A tryptophan on a strand of HypA, a bacterial hydrogenase maturation factor, is the landmark of this site. Beside that strand runs a helix, and the binder, a nanobody, meets both mainly through its CDR3 loop.

The target sequence: MHEWALAETIIKTSINLTQEKNLSRVKEVYLKIGEIQQIDLEVFDFALKELSKGTILENAKFNFEMFPALLHCNSCGYQWSYKDSLDKLSGEEKEAIHFIPETIHVYIRCPKCGSPDFDIKEGRGVWIKDIK

The starting nanobody: QVQLVESGGGLVQAGGSLRLSCAASRSSYIVYTMGWYRQAPGKQRELVADIKRDGSTNYADSVKGRFTIARDNAKNTAYLQMNSLKPEDTAVYYCNAELIGPVNIELWGQGTQVTVSS

Predicted complex (target, then binder):
């Protein structure tokens, strides 16, 4: 369900941005999606298309770009790719993180020092990159 | 109302200097990253420099030592000082701002022509 609620917010914001840009027609909406968000793109795309009906966005193409997540160890300062850590996890561990993002600290450790104390430096959020 | 207000640019002799400025604001948003990209005819748009809210900077290798980016957080304005300009710096320069809010957004300026004559 978080894909649907997010899609509603994106549609509302995109309409506002369209008006601010004085666009009479929207051809494309470019979205940038952080890797940590774990968005189901199929569900998200469907929600965006459904919620755009009856709006200035109805015939717009929604383009998705994923951007990587970078982790930073608070203990030793090492910085590494979330994808590299995620690739070492089982399907069940990935699923757990998908439903409960806080479990990232249960399954992932700093590859240099082993600390579970790290922050997500980049890779959060969904961004409206451009509207044309 | 969301605005990106760009100024600066123009024609300058090689070895000269220009200063670009860009102001961005939006109610209920924090301006996190500000910077410039440039695009010369027939080339892909490339990052020139950016600066985060905490002051950390990033520069393309081709401009290091010649360009300086700074920001005034009180005015939500970034400045790009371009020194020792070369003909290869000729491009349209686009301000880009990353804003954090209810839904994160990127804003792009309309572009400012910079032409460096030899």
């Amino acid at each position: 369900m978080h894909e649907w609620a997010l899609a509603e917010t994106i549609i509302k914001t995109s309409i506002n941005l369209t008006q601010e840009k004085n666009l009479s027609r929207v051809k494309e909406v470019y979205l940038k999606i952080g890797e940590i968000q774990q968005i189901d793109l199929e569900v998200f795309d469907f929600a965006l298309k459904e919620l755009s009906k009856g709006t200035i966005l109805e015939n717009a193409k929604f383009n998705f770009e994923m951007f990587p997540a970078l982790l930073h160890c608070n203990s030793c300062g090492y910085q590494w790719s979330y994808k590299d850590s995620l690739d070492k996890l089982s399907g069940e561990e990935k699923e757990a993180i998908h439903f409960i993002p806080e479990t990232i600290h249960v399954y992932i450790r700093c590859p240099k020092c082993g600390s579970p104390d790290f922050d997500i430096k980049e890779g959060r959020g969904v961004w409206i990159k451009d509207i044309k | 109302q969301v605005q990106l207000v760009e100024s600066g640019g123009g024609l300058v002799q090689a070895g000269g200097s220009l200063r670009l400025s860009c102001a961005a604001s939006r109610s209920s948003y924090i301006v996190y990253t500000m910077g410039w990209y440039r695009q010369a005819p027939g080339k892909q748009r490339e990052l020139v420099a950016d600066i985060k809210r905490d002051g950390s900077t990033n520069y393309a290798d081709s401009v290091k030592g010649r360009f300086t980016i700074a920001r005034d957080n009180a005015k939500n304005t970034a400045y790009l000082q371009m020194n020792s300009l070369k003909p290869e710096d000729t491009a349209v320069y686009y301000c880009n701002a990353e804003l954090i809010g209810p839904v994160n957004i990127e804003l792009w300026g309309q572009g400012t022509q910079v032409t460096v004559s030899s």

Numbering is sequential along each chain rather than by an antibody scheme, and substitutions are always in the binder. All structures and outcomes here are computed predictions of the interface, not measurements. Each variant is built on the best design so far, the working design, and compared with it.

The first variant changes N to P at position 104 in CDR3. N104 rests against the target's W127 and forms a backbone hydrogen bond with its I128. According to the structural model, the substitution greatly decreases binding, and it is dropped. No reliable pose emerges. Proline lacks an amide hydrogen and restricts the backbone, which probably spoils pairing with the target strand.

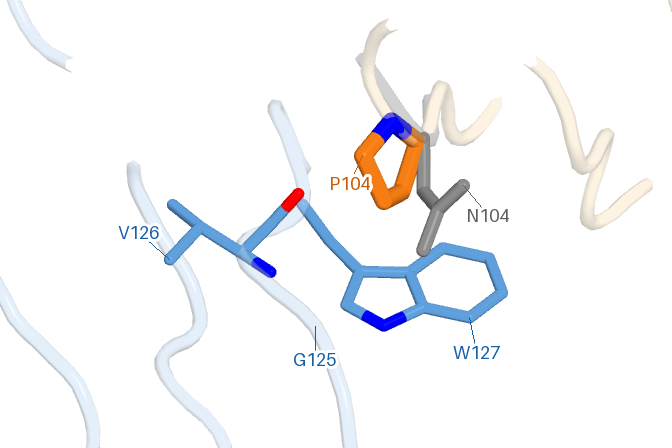
N to P at position 104, overlaid on the earlier pose near target G125, V126 and W127, with the old side chain gray, the new one orange and target residues blue. Here and below, any dashes link polar atoms that lie close in one sampled model; the text follows the consensus of the predictions, so the two can differ.

Next come E to D at position 98 and I to V at position 105, both in CDR3. E98 forms a salt bridge with the target's K32 and touches W127, while I105 lies against target L17 and I128. It would seem that the pair leaves predicted affinity lower, and neither is kept. The pose is uncertain. Each side chain loses a carbon, so either may fall short of its partners.

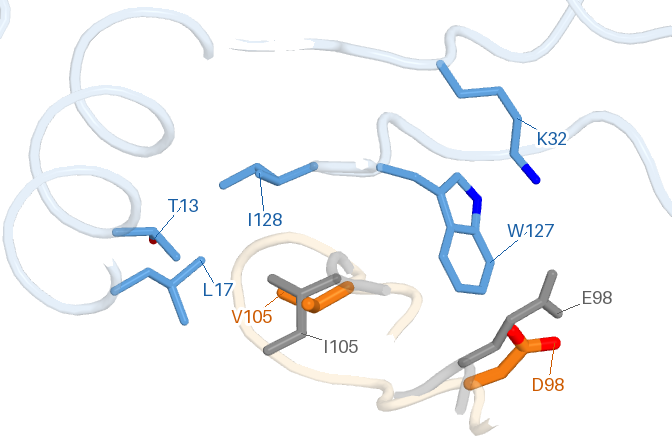
E to D at position 98 and I to V at position 105, with target T13, L17, K32, W127 and I128.

Another variant combines R to T at position 26 in CDR1 with I to S at position 105. R26 makes a salt bridge with the target's E20, and I105 meets its L17 and I128. Swapping these in is expected to leave a much weaker binder, so both are discarded. The model cannot place it with confidence. Losing the charge pair, the hydrophobic contact or both could be responsible.

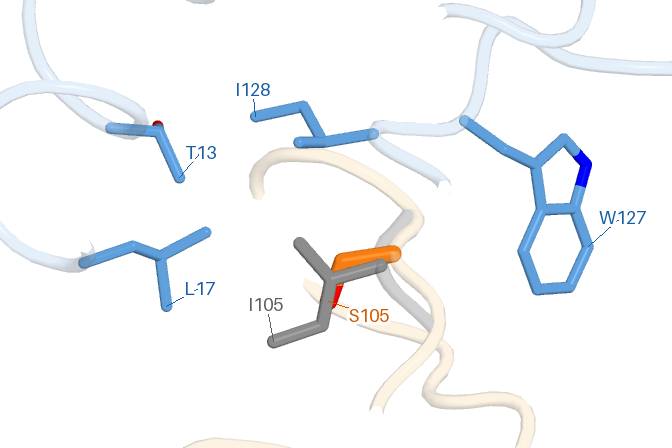
I to S at position 105, overlaid on the earlier pose near target T13, L17, W127 and I128.

In CDR3, I to L at position 100 is paired with E to I at position 106. I100 touches the target's W127; E106 forms a salt bridge with target K32, lies against K129 and bonds to the I128 backbone. According to the model, these substitutions increase binding, and both enter the working design. L100 stays against W127. I106 gives up the salt bridge but keeps the other contacts and adds W127, while binder Q3 gains a hydrogen bond to target E20. A β-branched hydrophobic residue plausibly suits both the strand pairing and the tryptophan ring, though its share of the gain is unknown.

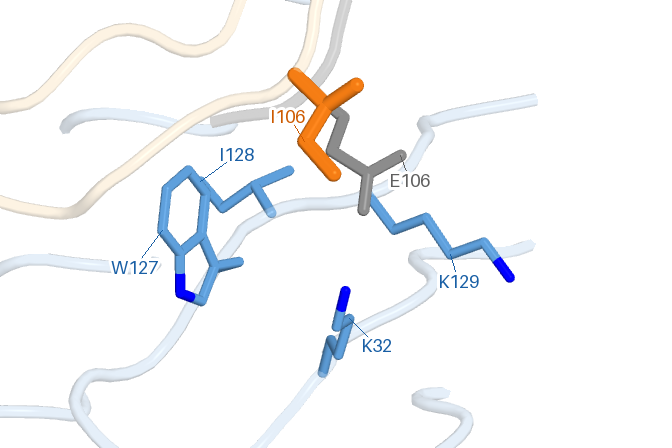
E to I at position 106, with target K32, W127, I128 and K129.

The following variant changes I to T at position 30, a CDR1 residue with no lasting target contact. Predicted affinity appears higher, and T30 is carried forward. It makes no lasting contact either, and binder Q3 loses its hydrogen bond to target E20, so the contacts do not explain the gain.

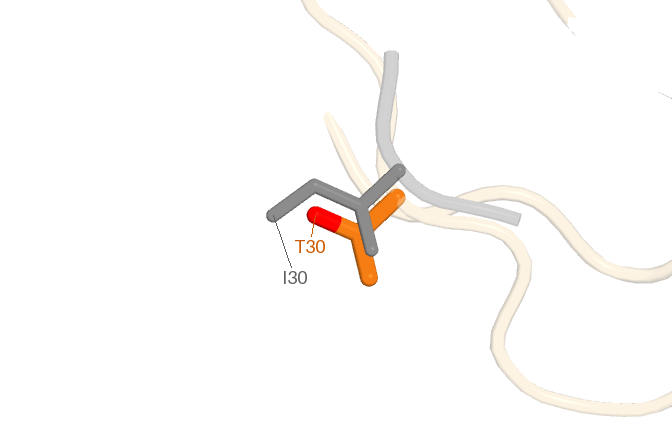
I to T at position 30, with no target residue close enough to draw.

I to S at position 105 now comes with I to F at position 106. I105 touches target L17 and I128, while I106 meets W127 and K129 and bonds to the I128 backbone. The swap is predicted to leave a far weaker binder and is set aside. No dependable pose results. Serine at 105 is common to this loss and an earlier one, which casts suspicion on it without clearing the bulkier phenylalanine.

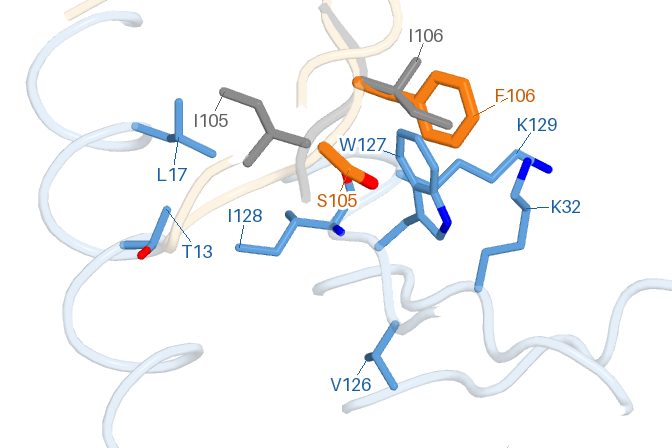
I to S at position 105 and I to F at position 106, overlaid on the earlier pose near target T13, L17, K32, W127, I128 and K129.

V to L at position 103 is tested alongside N to P at position 104. V103 sits among the target's T9, I10, T13 and I128, between helix and strand; N104 touches W127 and bonds to the I128 backbone. The model indicates sharply decreased binding, and the working design stands. The placement is again unreliable. Since the proline caused a large loss alone, this says little about leucine at 103.

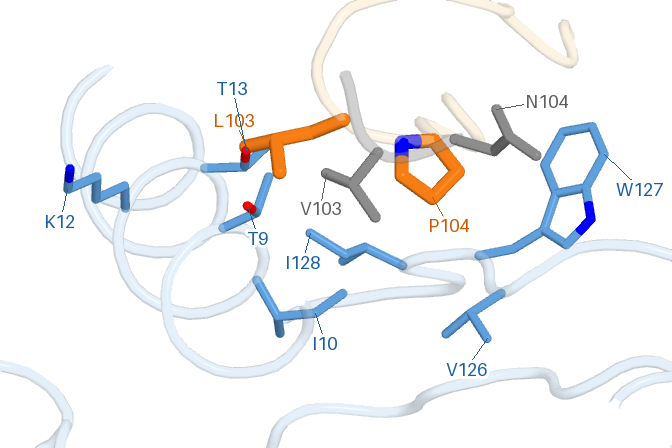
V to L at position 103 and N to P at position 104, overlaid on the earlier pose near target T9, I10, T13, W127 and I128.

The next variant makes M to L at position 34, P to F at position 102 and V to I at position 103. M34, in CDR1, has no stable target contact, P102 only grazes target T9, and V103 meets T9, I10, T13 and I128. It would seem that these leave predicted affinity higher, and all are adopted. F102 lies against target L6 and T9, I103 keeps the valine's partners, and L34 stays out of contact. Binder I105 trades target I128 for T13. Fuller hydrophobic coverage of the helix is a likely reason, although no substitution is isolated.

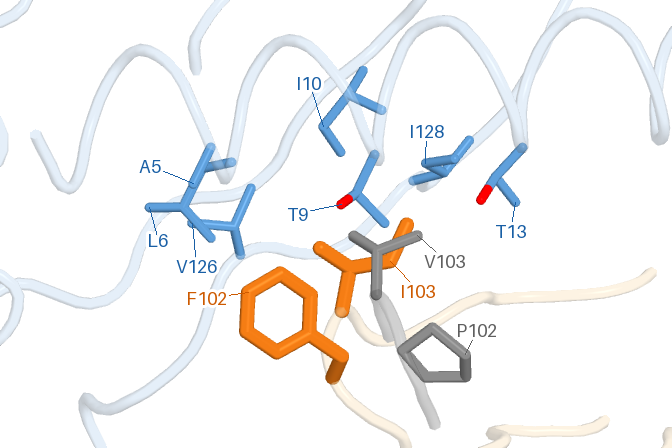
P to F at position 102 and V to I at position 103, with target A5, L6, T9, I10, T13 and I128.

In CDR1, S to G at position 28 accompanies Y to F at position 29. S28 has no steady partner on the target, and Y29 just brushes its T13. Swapping in this pair is expected to leave a much weaker binder, and it is rejected. The model finds no trustworthy pose. Such slight contacts do not explain the loss, though glycine may loosen the loop.

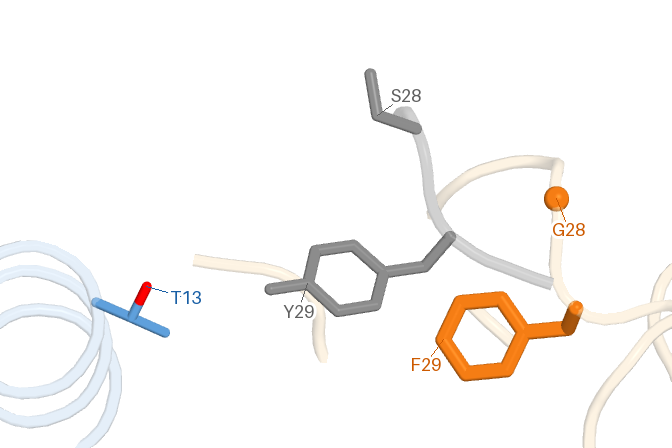
S to G at position 28 and Y to F at position 29, overlaid on the earlier pose near target T13.

Another variant changes L to I at position 99 and L to Y at position 100 in CDR3. L99 skims the target's W127, while L100 rests against it. According to the structural model, binding decreases greatly, so both leucines stay. The pose is doubtful. Tyrosine may be too large beside the tryptophan, or branching at 99 may disturb the loop.

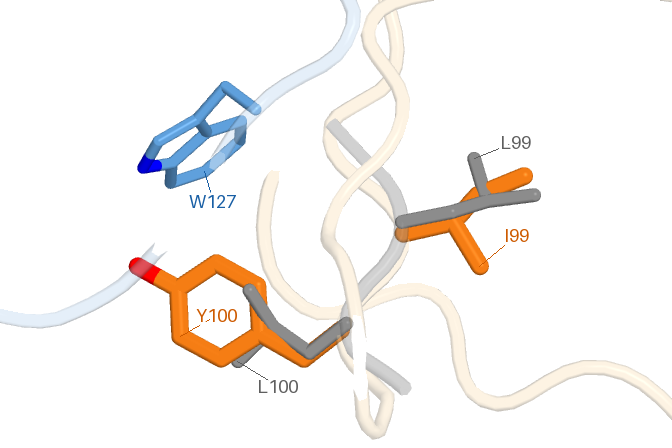
L to I at position 99 and L to Y at position 100, with target W127.

Y to F at position 29 is then combined with Y to E at position 32. In the binder's CDR1, Y29 brushes target T13 and Y32 makes no lasting contact. Predicted affinity comes out higher, and both join the working design. Neither new residue holds a target contact, and binder I105 loses target L17, so the contacts offer no explanation. F29 is tolerated here, which points tentatively to G28 in the earlier CDR1 loss.

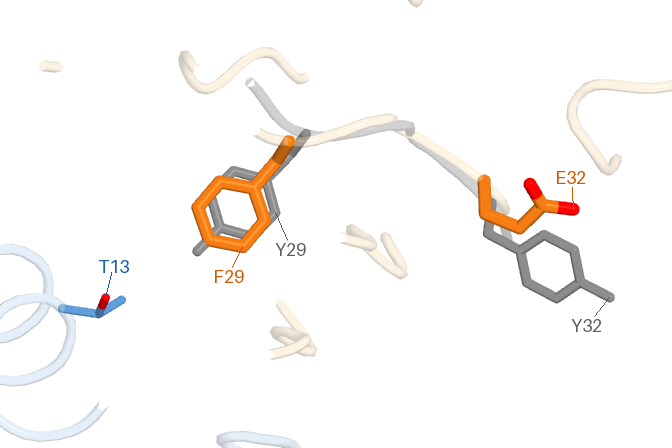
Y to F at position 29 and Y to E at position 32, with target T13.

N to L at position 104 comes with I to W at position 106. N104 now bonds to the backbone of target V126 as well as I128, and touches W127. I106 meets W127 and K129 and also bonds to I128. These swaps are predicted to leave a far weaker binder and are not kept. No convincing pose appears. Both residues can still form backbone bonds, so the trouble may be side-chain bulk around the target's tryptophan.

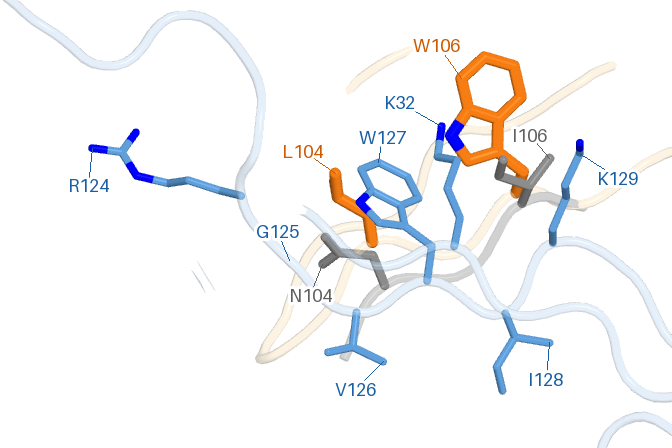
N to L at position 104 and I to W at position 106, overlaid on the earlier pose near target V126, W127, I128 and K129.

A further variant makes I to P at position 103 and I to P at position 105. I103 contacts target T9, I10, T13 and I128, and I105 contacts T13. In the model, binding falls steeply, and the isoleucines remain. The binder has no well-defined placement. Prolines on either side of N104 probably distort the segment that pairs with the target strand, besides removing hydrophobic surface.

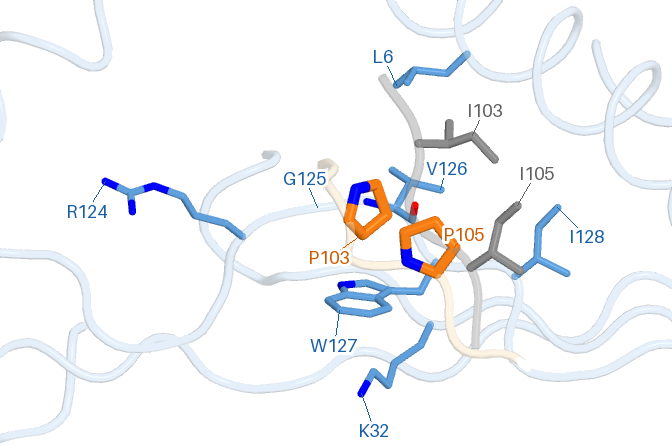
I to P at positions 103 and 105, overlaid on the earlier pose near target L6, V126, W127 and I128.

F to W at position 102 is paired with I to D at position 106. F102 by now covers target A5, L6 and T9; I106 touches W127 and K129 and bonds to the I128 backbone. It would seem that predicted affinity is much lower, and both are dropped. W102 touches and hydrogen-bonds to T9 but loses A5 and L6. D106 keeps the isoleucine's contacts and adds a salt bridge with K129. The new polar interactions apparently fail to repay the lost hydrophobic fit at one or both positions.

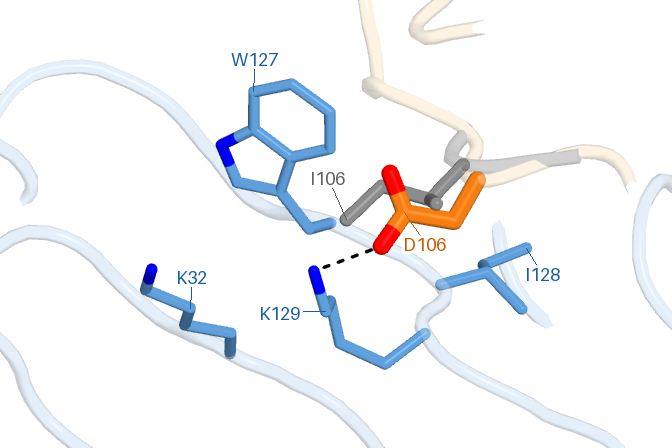
I to D at position 106, with target K32, W127, I128 and K129.

Next, F to P at position 102 and I to V at position 103 restore the starting residues. F102 covers target A5, L6 and T9, and I103 meets T9, I10, T13 and I128. The exchange is expected to leave a weaker binder, and the working design is unchanged. P102 merely grazes T9, V103 keeps the same partners, and binder I105 regains target L17. With L34 still present, this supports the value of F102 and I103 as a pair, probably through coverage of the helix.

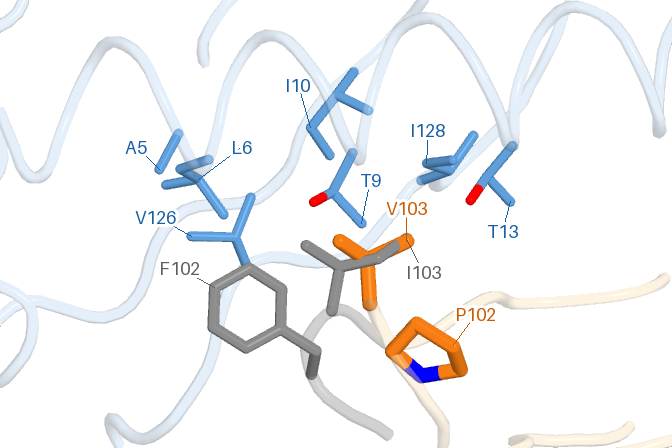
F to P at position 102 and I to V at position 103, with target A5, L6, T9, I10, T13 and I128.

Another variant makes T to I at position 30, F to K at position 102 and I to V at position 103. T30 has no steady target contact, while F102 and I103 together span the target helix from A5 to T13, with I103 also reaching I128. According to the model, binding decreases greatly, and none is retained. The pose shifts: K102 hardly reaches T9, V103 loses I128, and I30 makes no lasting contact. Lysine is probably a poor match for the nonpolar patch at A5 and L6, though undoing the favorable T30 may contribute too.

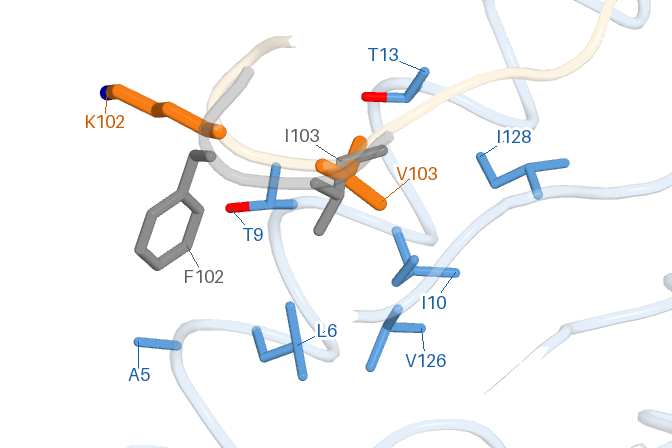
F to K at position 102 and I to V at position 103, with target A5, L6, T9, I10, T13 and I128.

The best design overall carries F29, T30, E32, L34, L100, F102, I103 and I106. It is predicted to bind far better than the start, with a confidently modelled interface.

Its sequence: QVQLVESGGGLVQAGGSLRLSCAASRSSFTVETLGWYRQAPGKQRELVADIKRDGSTNYADSVKGRFTIARDNAKNTAYLQMNSLKPEDTAVYYCNAELLGFINIILWGQGTQVTVSS

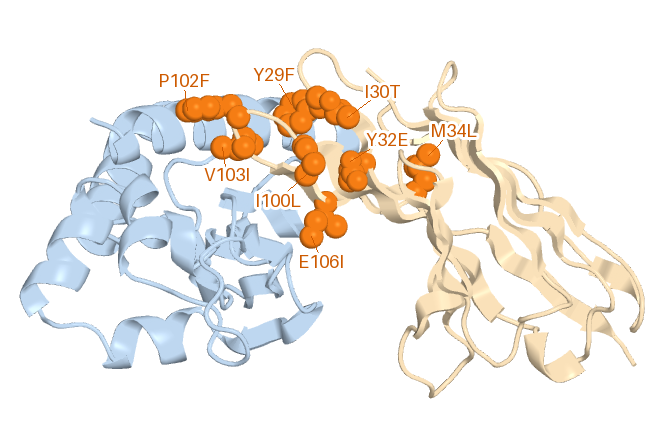
The whole final complex, with the target pale blue, the binder pale orange and side chains that differ from the start as orange spheres.

For this target, the predictions favor a CDR3 that pairs with the strand while covering the helix. Binder N104 and I106 supply the backbone hydrogen bonds, to target V126 and I128, and join E98 and L100 around W127. Medium-sized aliphatic side chains suit positions 100 and 106. Toward the helix, the favored set is phenylalanine at 102 over target A5, L6 and T9, isoleucine at 103 between helix and strand, and isoleucine at 105 against T13. At the edge, binder R26 keeps its salt bridge with target E20, which framework Q1 and Q3 also touch. Salt bridges to the target's lysines appear dispensable, and CDR1 can matter without direct contact.

The predictions argue most clearly against proline in the pairing segment, especially at 104. They also disfavor smaller residues at 105, aromatics at 100 or 106, aspartate at 106, proline, lysine or tryptophan at 102, and glycine at 28, although each of these was tested only alongside other substitutions.